Designing a nanobody against the molybdopterin synthase sulfur carrier subunit

A surface that mixes exposed hydrophobic groups with positive charges poses a double problem: a binder must shield the former from water without burying the latter unpaired. This site on the molybdopterin synthase sulfur carrier subunit from Planctomycetota was such a surface, with phenylalanines and aliphatic side chains lying among arginines. Every structure described here, and every gain, loss or absence of change, was computed rather than measured.

Target sequence: MEVQVRLFAGFREGRFNRRAVEVPDGSCLGDLFEQLDLPKGRATIRMVNGRHAELDCPLAADDVVAIFPAIAGG

Starting nanobody (VHH), numbered sequentially along the chain: QVQLVESGGRLVQTGGSLRLSCAASGDILSIELVGWFRQAPGKEREFVAAIMWSDGQTYYADSVAGRFTISRDNAKNTVALQMNSLKPEDTAIYYCAADTDDVSSKFMDYWGQGTQVTVSS

In silico complex, binder last:
Amino acid sequence: MEVQVRLFAGFREGRFNRRAVEVPDGSCLGDLFEQLDLPKGRATIRMVNGRHAELDCPLAADDVVAIFPAIAGG
Amino acid sequence: QVQLVESGGRLVQTGGSLRLSCAASGDILSIELVGWFRQAPGKEREFVAAIMWSDGQTYYADSVAGRFTISRDNAKNTVALQMNSLKPEDTAIYYCAADTDDVSSKFMDYWGQGTQVTVSS
Repeated sequence: MEVQVRLFAGFREGRFNRRAVEVPDGSCLGDLFEQLDLPKGRATIRMVNGRHAELDCPLAADDVVAIFPAIAGG
Repeated sequence: QVQLVESGGRLVQTGGSLRLSCAASGDILSIELVGWFRQAPGKEREFVAAIMWSDGQTYYADSVAGRFTISRDNAKNTVALQMNSLKPEDTAIYYCAADTDDVSSKFMDYWGQGTQVTVSS
């Protein structure tokens, strides 16, 4: 299945800004993070379809995933 | 260079409404995302809402979903946060932040100075 991935700030370095990403059916957000080598800490804001999501969130076809930095100093 | 200026923060009562504004100036064509973050005393700065500059896609923290609405006015290069059903836990300094297509930064590229919102019981 494909999900739409949007990366912001330093998460784009060595990767991409926006891309349709193929993942196995039944993947969760954490599986996508491993596939893209994304950091999993609380310094990362994770959004699925406009809502905050944990790494165990199941993904569905055409989901929109957005990854922002959690801001130091905040 | 992008400059961000927030306005609209004030004291309101629980259950009230407030509209914050963020005016962007400078190299605004480089902006990809504008968002609102907030920081209560003694707490970490937390995400509130964001809007994609190009297509208007919005994102909300769970704590504000259904109560806050982010919007933008391209003609005025402003982003607004409409805050309804305010609660004392919404009390914080609210910051506007912008991310651009520059991949060299770990954080949102630009920040405003913040505007204080206080919700009394």

At the start, the nanobody's L33, F47, M52 and Y59 covered a patch around target F8, M47 and F68, while its F107 lay against target I71. Nanobody D55 formed a salt bridge with target R6, and E32 and D99 did so with target R12. Below, target residues are always labelled as such, and all others belong to the nanobody. Each variant was compared with its parent, the best design up to that point.

1. The CDR2 substitution M52E was predicted to be strongly beneficial and was carried forward. Methionine had rested against target F8. Glutamate kept that contact and added salt bridges to target R6 and R18, probably suiting a spot where an aromatic ring adjoined positive charges. Elsewhere, D55 gained a bridge to target R18, and framework D62 and A65 engaged target R51.

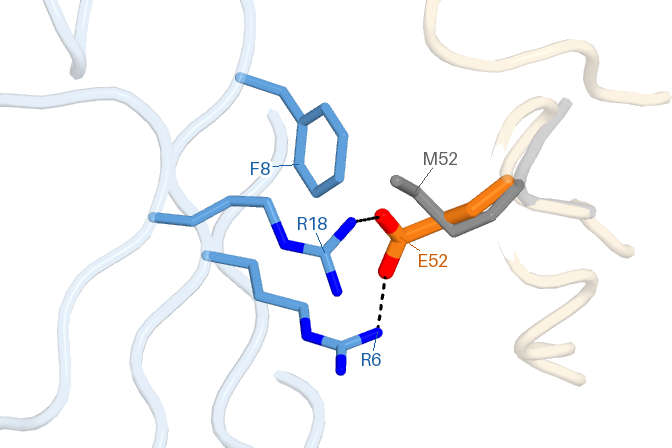
M52E beside target R6, F8 and R18, with the old side chain gray, the new one orange and target residues blue. Here and below, any dashes link polar atoms that lie close in one sampled model; the text goes by what most predictions agree on, which may be fewer bonds.

2. The CDR3 variant D101E, F107Y and M108F outperformed the parent in silico and replaced it. Methionine 108 had made no lasting contact, whereas phenylalanine reached target F68 and P69. Position 107 shifted from target P69, A70 and I71 to target I71 and G73, and position 101 still only grazed target R12. Added aromatic packing was a plausible cause, although no substitution was isolated.

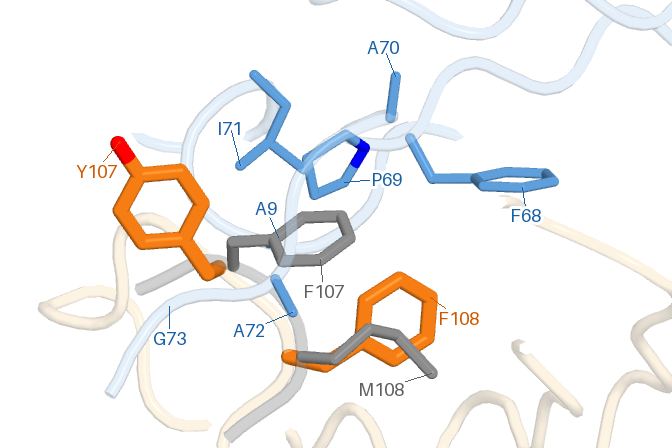
F107Y and M108F with target A9 and the stretch from F68 to G73.

3. Together, Y59L, Y107W and F108L made the nanobody much less likely to bind, by the model. No reliable complex emerged, so new contacts could not be read. In the parent, Y59 in CDR2 had covered target M47, G50, A66 and F68, and F108 had also met target F68. Removing both rings while enlarging residue 107 may have spoiled the fit.

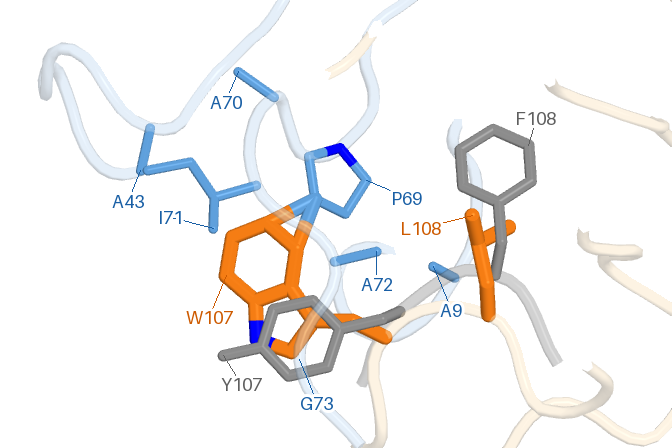
Y107W and F108L near target A9, A43 and P69 through G73.

4. Y59V, D102E and Y107I were predicted to be severely damaging, and the nanobody could not be placed with confidence. D102 had lacked a stable partner, but both tyrosines had lain on the target. Smaller, β-branched side chains probably could not cover the same surface, though the blame could not be apportioned.

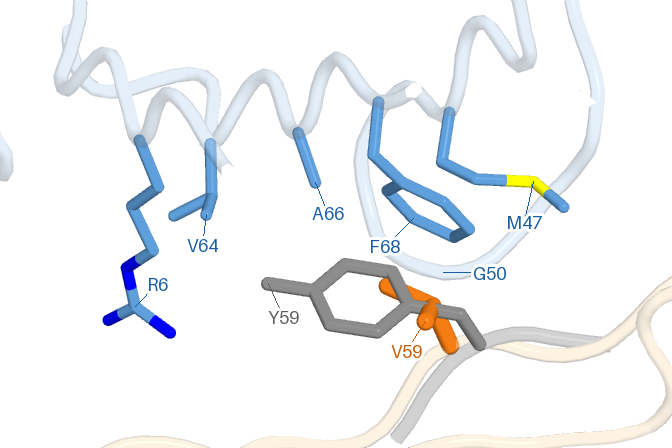
Y59V among target M47, G50, A66 and F68.

5. The pair Y59F and D99V greatly underperformed in silico. Phenylalanine preserved the tyrosine's packing. Valine in CDR3 still touched target A9, but lost aspartate's hydrogen bond to that residue's backbone, its salt bridge with target R12 and its contact with target F8. The missing carboxylate seemed the likelier cause, even though E32 now paired with target R12, but a cost from Y59F could not be excluded.

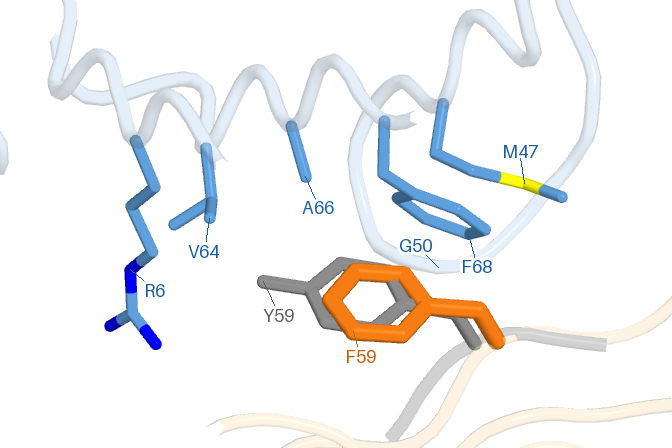
Y59F among target M47, G50, A66 and F68.

6. Combining L33Y in CDR1 with F108L was predicted to be highly deleterious. Tyrosine met target F8 and F68 as leucine had, while L108 retained target P69 but lost target F68. Framework F47 also lost target F68, although A50 gained it. Enlarging one side chain and shrinking another may have disturbed the packing around this central ring.

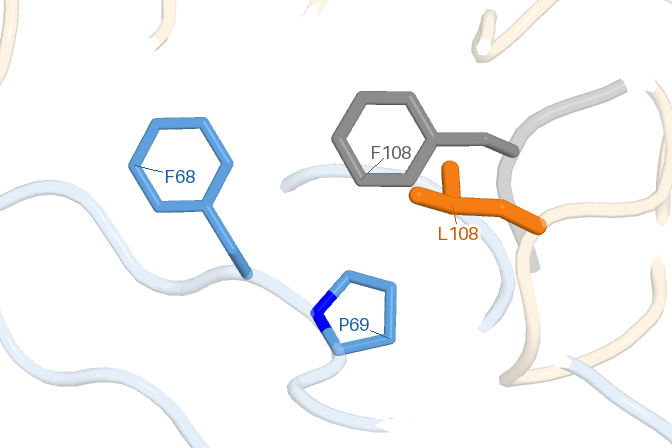
F108L beside target F68 and P69.

7. S54F in CDR2 was predicted to be neutral, and the parent was retained. Serine had formed a hydrogen bond with target R18, whereas phenylalanine found no lasting partner. The bond was apparently dispensable, perhaps because E52 and D55 already paired with that arginine.

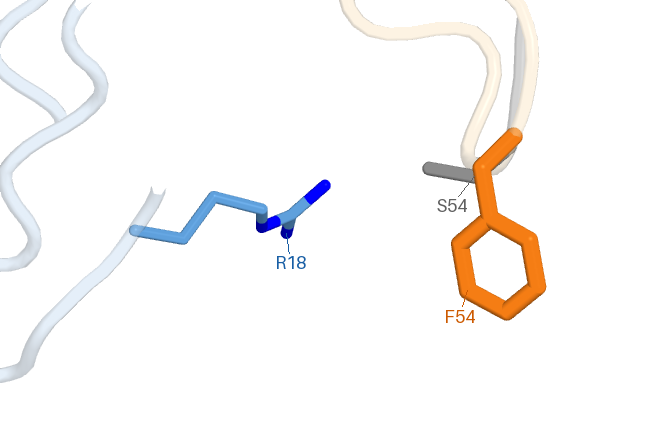
S54F near target R18.

8. With D99E, the nanobody was less likely to bind, by the model. Glutamate reproduced aspartate's contacts with target F8, A9 and R12. Elsewhere, E32 gained a bridge to target R12 and Q57 left target V64. These contacts did not readily explain the decline, though the extra methylene may have strained a closely spaced polar arrangement.

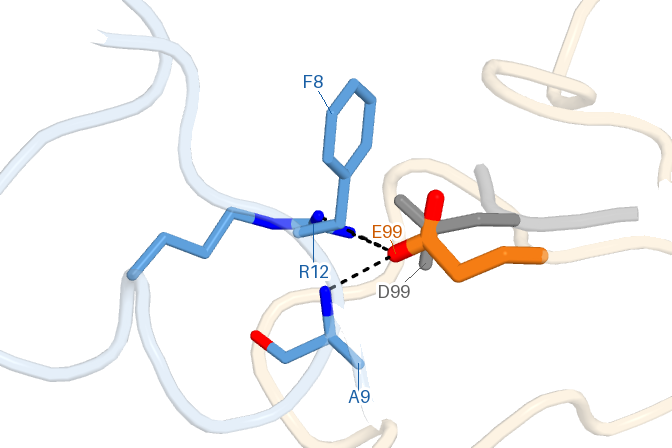
D99E with target F8, A9 and R12.

9. Y59S underperformed the parent by a wide margin in silico. Serine touched only target M47, giving up target G50, A66 and F68. Contacts made by E32 and Q57 also disappeared, as did the bridge from D62 to target R51. This single substitution showed the importance of position 59, where a broad ring probably both covered the target's strands and steadied the surrounding interface.

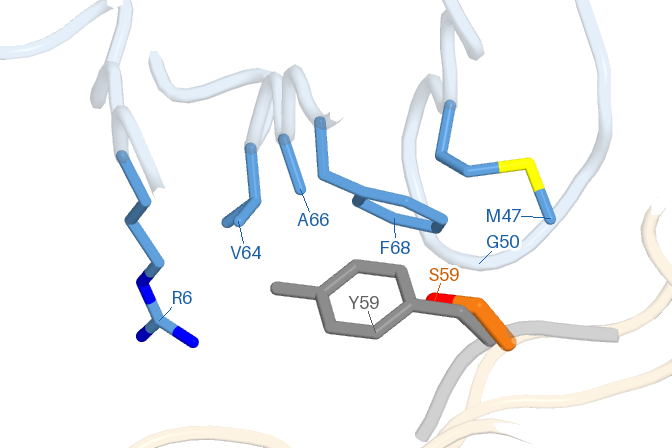
Y59S among target M47, G50, A66 and F68.

10. Q57F with D109H was predicted to be advantageous, and both entered the parent. In CDR2, glutamine had touched target V64, and phenylalanine extended that contact to target N49. Residue 109 in CDR3 had no persistent partner in either form. A nonpolar ring beside valine offered a reasonable explanation, but an indirect benefit from D109H remained possible.

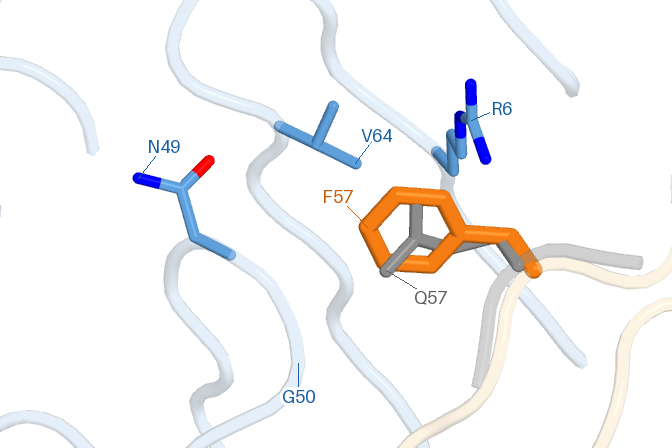
Q57F near target R6, N49, G50 and V64.

11. S54F and T100S together made the nanobody more likely to bind, by the model, and both were kept. F54 again gave up the hydrogen bond to target R18. Serine 100, like threonine, bonded to target R12 through its backbone, while V103 and S104 lost contacts with target R12 and E13, respectively. The contacts did not account for the gain. The earlier neutrality of S54F pointed toward T100S, but that comparison had used a different parent.

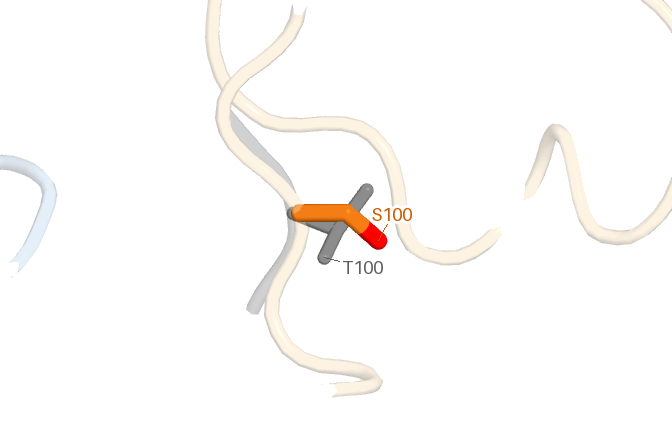
T100S, with no target residue close enough to be drawn.

12. F57W, V103I and F108E were predicted to be strongly deleterious. Tryptophan kept target V64 and traded target N49 for target R6, while residue 103 lost its faint contact with target R12. Glutamate 108 abandoned target F68 and P69, a nonpolar surface presumably ill suited to a charge. D99 also lost its hold on target F8 and A9, and new bridges from E32 and E101 to target R12 evidently did not compensate.

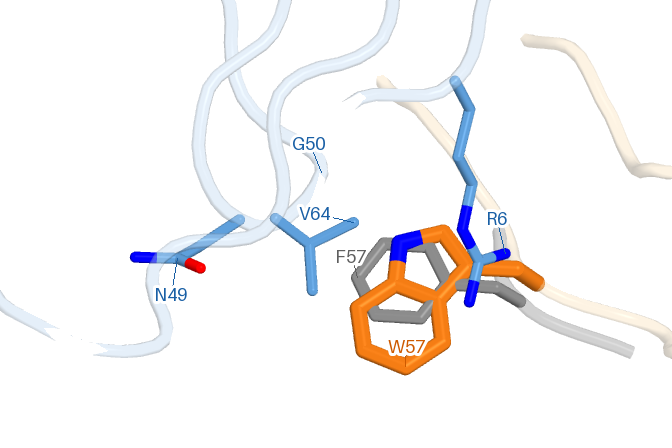
F57W near target R6, N49, G50 and V64.

13. E101R and Y107L were predicted to be tolerated, without advantage, and were not adopted. Arginine lost glutamate's hydrogen bond to target N17 and merely brushed target R12. Leucine preserved tyrosine's contacts with target I71, A72 and G73 and added target P69. Unless opposing effects cancelled, the target's tail did not require an aromatic partner at position 107.

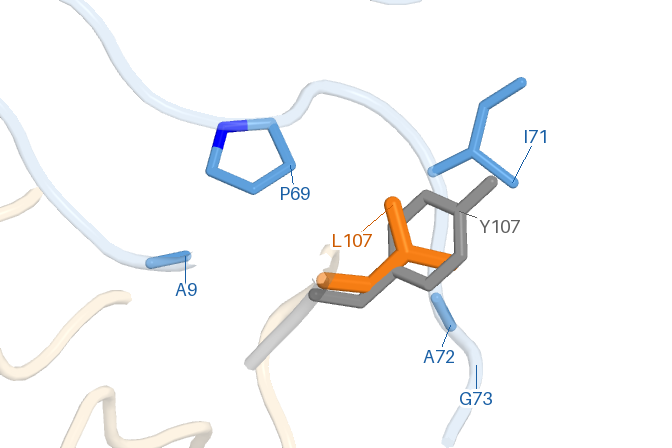
Y107L with target P69, I71, A72 and G73.

14. The variant bearing L33I, E52Q and F108V fell far below the parent in silico. Isoleucine kept target F8 but lost target F68, and valine reached neither target F68 nor P69. Glutamine stayed on target F8 but offered only a hydrogen bond to target R6 in place of the bridges to target R6 and R18. D55 also lost its bridge to target R18. Despite some new contacts elsewhere, packing and charge pairing both appeared to suffer.

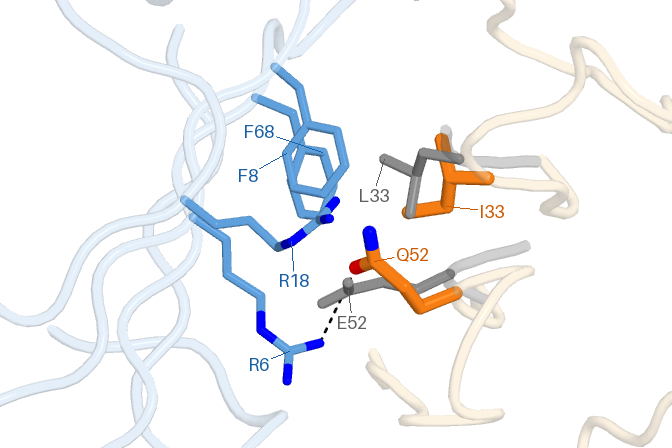
E52Q and L33I with target R6, F8, R18 and F68.

15. D99E, now made in the updated parent, was predicted to be severely damaging. Glutamate retained the backbone hydrogen bond with target A9 and the bridge to target R12, but this time lost target F8. Its poorer showing in both backgrounds suggested that side-chain length mattered here even when charge was conserved.

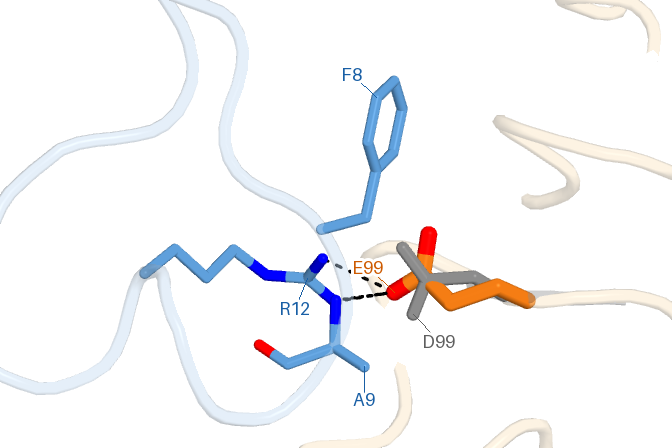
D99E beside target F8, A9 and R12.

16. E52K, S100A and F108Y left the nanobody far less likely to bind, by the model, which found no dependable binding orientation. Lysine put a positive charge where glutamate had paired with target R6 and R18, making repulsion a natural inference. The effects of removing a hydroxyl at position 100 and adding one at 108 could not be separated from it.

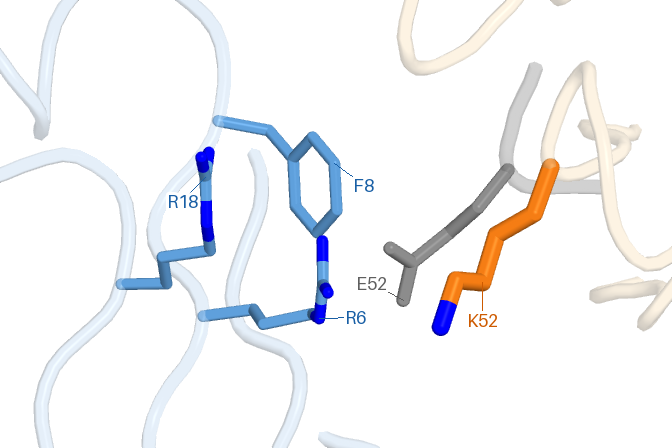
E52K beside target R6, F8 and R18.

17. L33F alone underperformed in silico. Phenylalanine contacted target F8 and F68 just as leucine had, but E32 lost target F8, Y59 lost target F68 and E101 lost target N17, while V103 regained a backbone bond to target R12. As with the earlier tyrosine at this position, a ring may have crowded its neighbours without reaching any new partner.

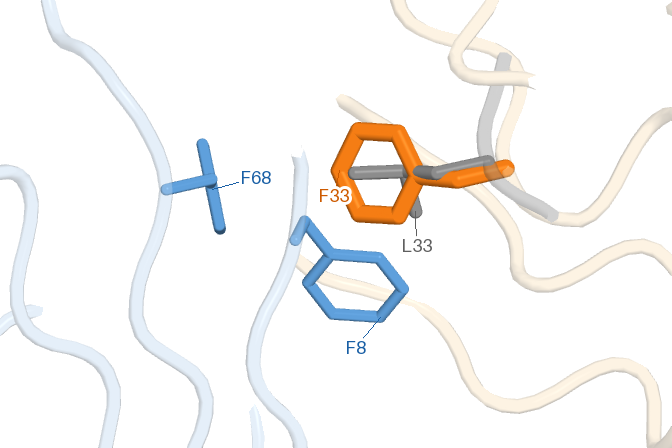
L33F with target F8 and F68.

18. The combination of E52Y, D55Q and V103Y was predicted to be highly deleterious and yielded no trustworthy complex. V103 had scarcely reached target R12, whereas E52 and D55 had each bridged target R6 and R18. Removing both carboxylates probably left those arginines without countercharges, and the bulky tyrosines may have added to the cost.

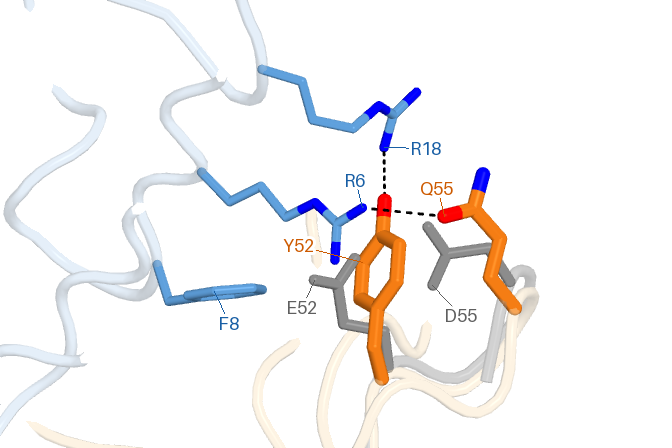
E52Y and D55Q near target R6, F8 and R18.

19. F57I roughly matched the parent in silico and was not carried forward. Isoleucine leaned on target R6 instead of target N49 and V64, and E32 gained a bridge to target R18. Position 57 thus seemed able to accept hydrophobic side chains of different shapes.

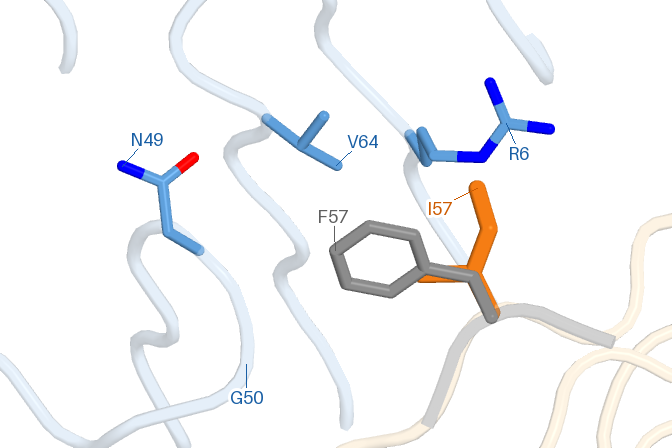
F57I near target R6, N49, G50 and V64.

The best design overall was variant 11, which carried M52E, S54F, Q57F, T100S, D101E, F107Y, M108F and D109H. It far outperformed the starting nanobody in silico, and its interface was predicted with confidence.

Final sequence: QVQLVESGGRLVQTGGSLRLSCAASGDILSIELVGWFRQAPGKEREFVAAIEWFDGFTYYADSVAGRFTISRDNAKNTVALQMNSLKPEDTAIYYCAADSEDVSSKYFHYWGQGTQVTVSS

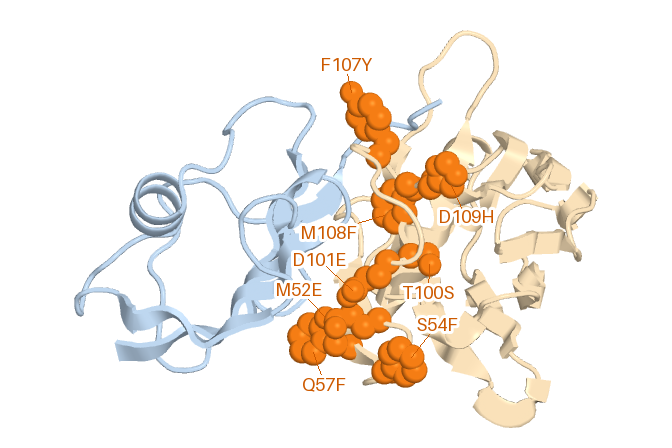
The whole final complex, with the target pale blue, the nanobody pale orange and side chains that differ from the start as orange spheres.

Against this target, the predictions favored a closely fitted hydrophobic centre bordered by acidic side chains. L33, F47, Y59 and F108 converged on target F68 and covered its neighbours. The preferred side chains were leucine at 33, a broad ring at 59 and phenylalanine at 108, although position 108 was only ever changed alongside others and F47 was never varied. At the border, the predictions favored E52 and D55 facing target R6 and R18, and the short aspartate at 99 joining target R12 to the backbone of target A9.

Positions 54 and 101 appeared more permissive, and 57 and 107 accepted either an aromatic or a suitable aliphatic group. The changes to avoid, by the model, were shrinking residue 59, placing a ring at 33 and lengthening residue 99. Combined substitutions also argued against removing the negative charge at 52, 55 or 99, and against a smaller or charged side chain at 108.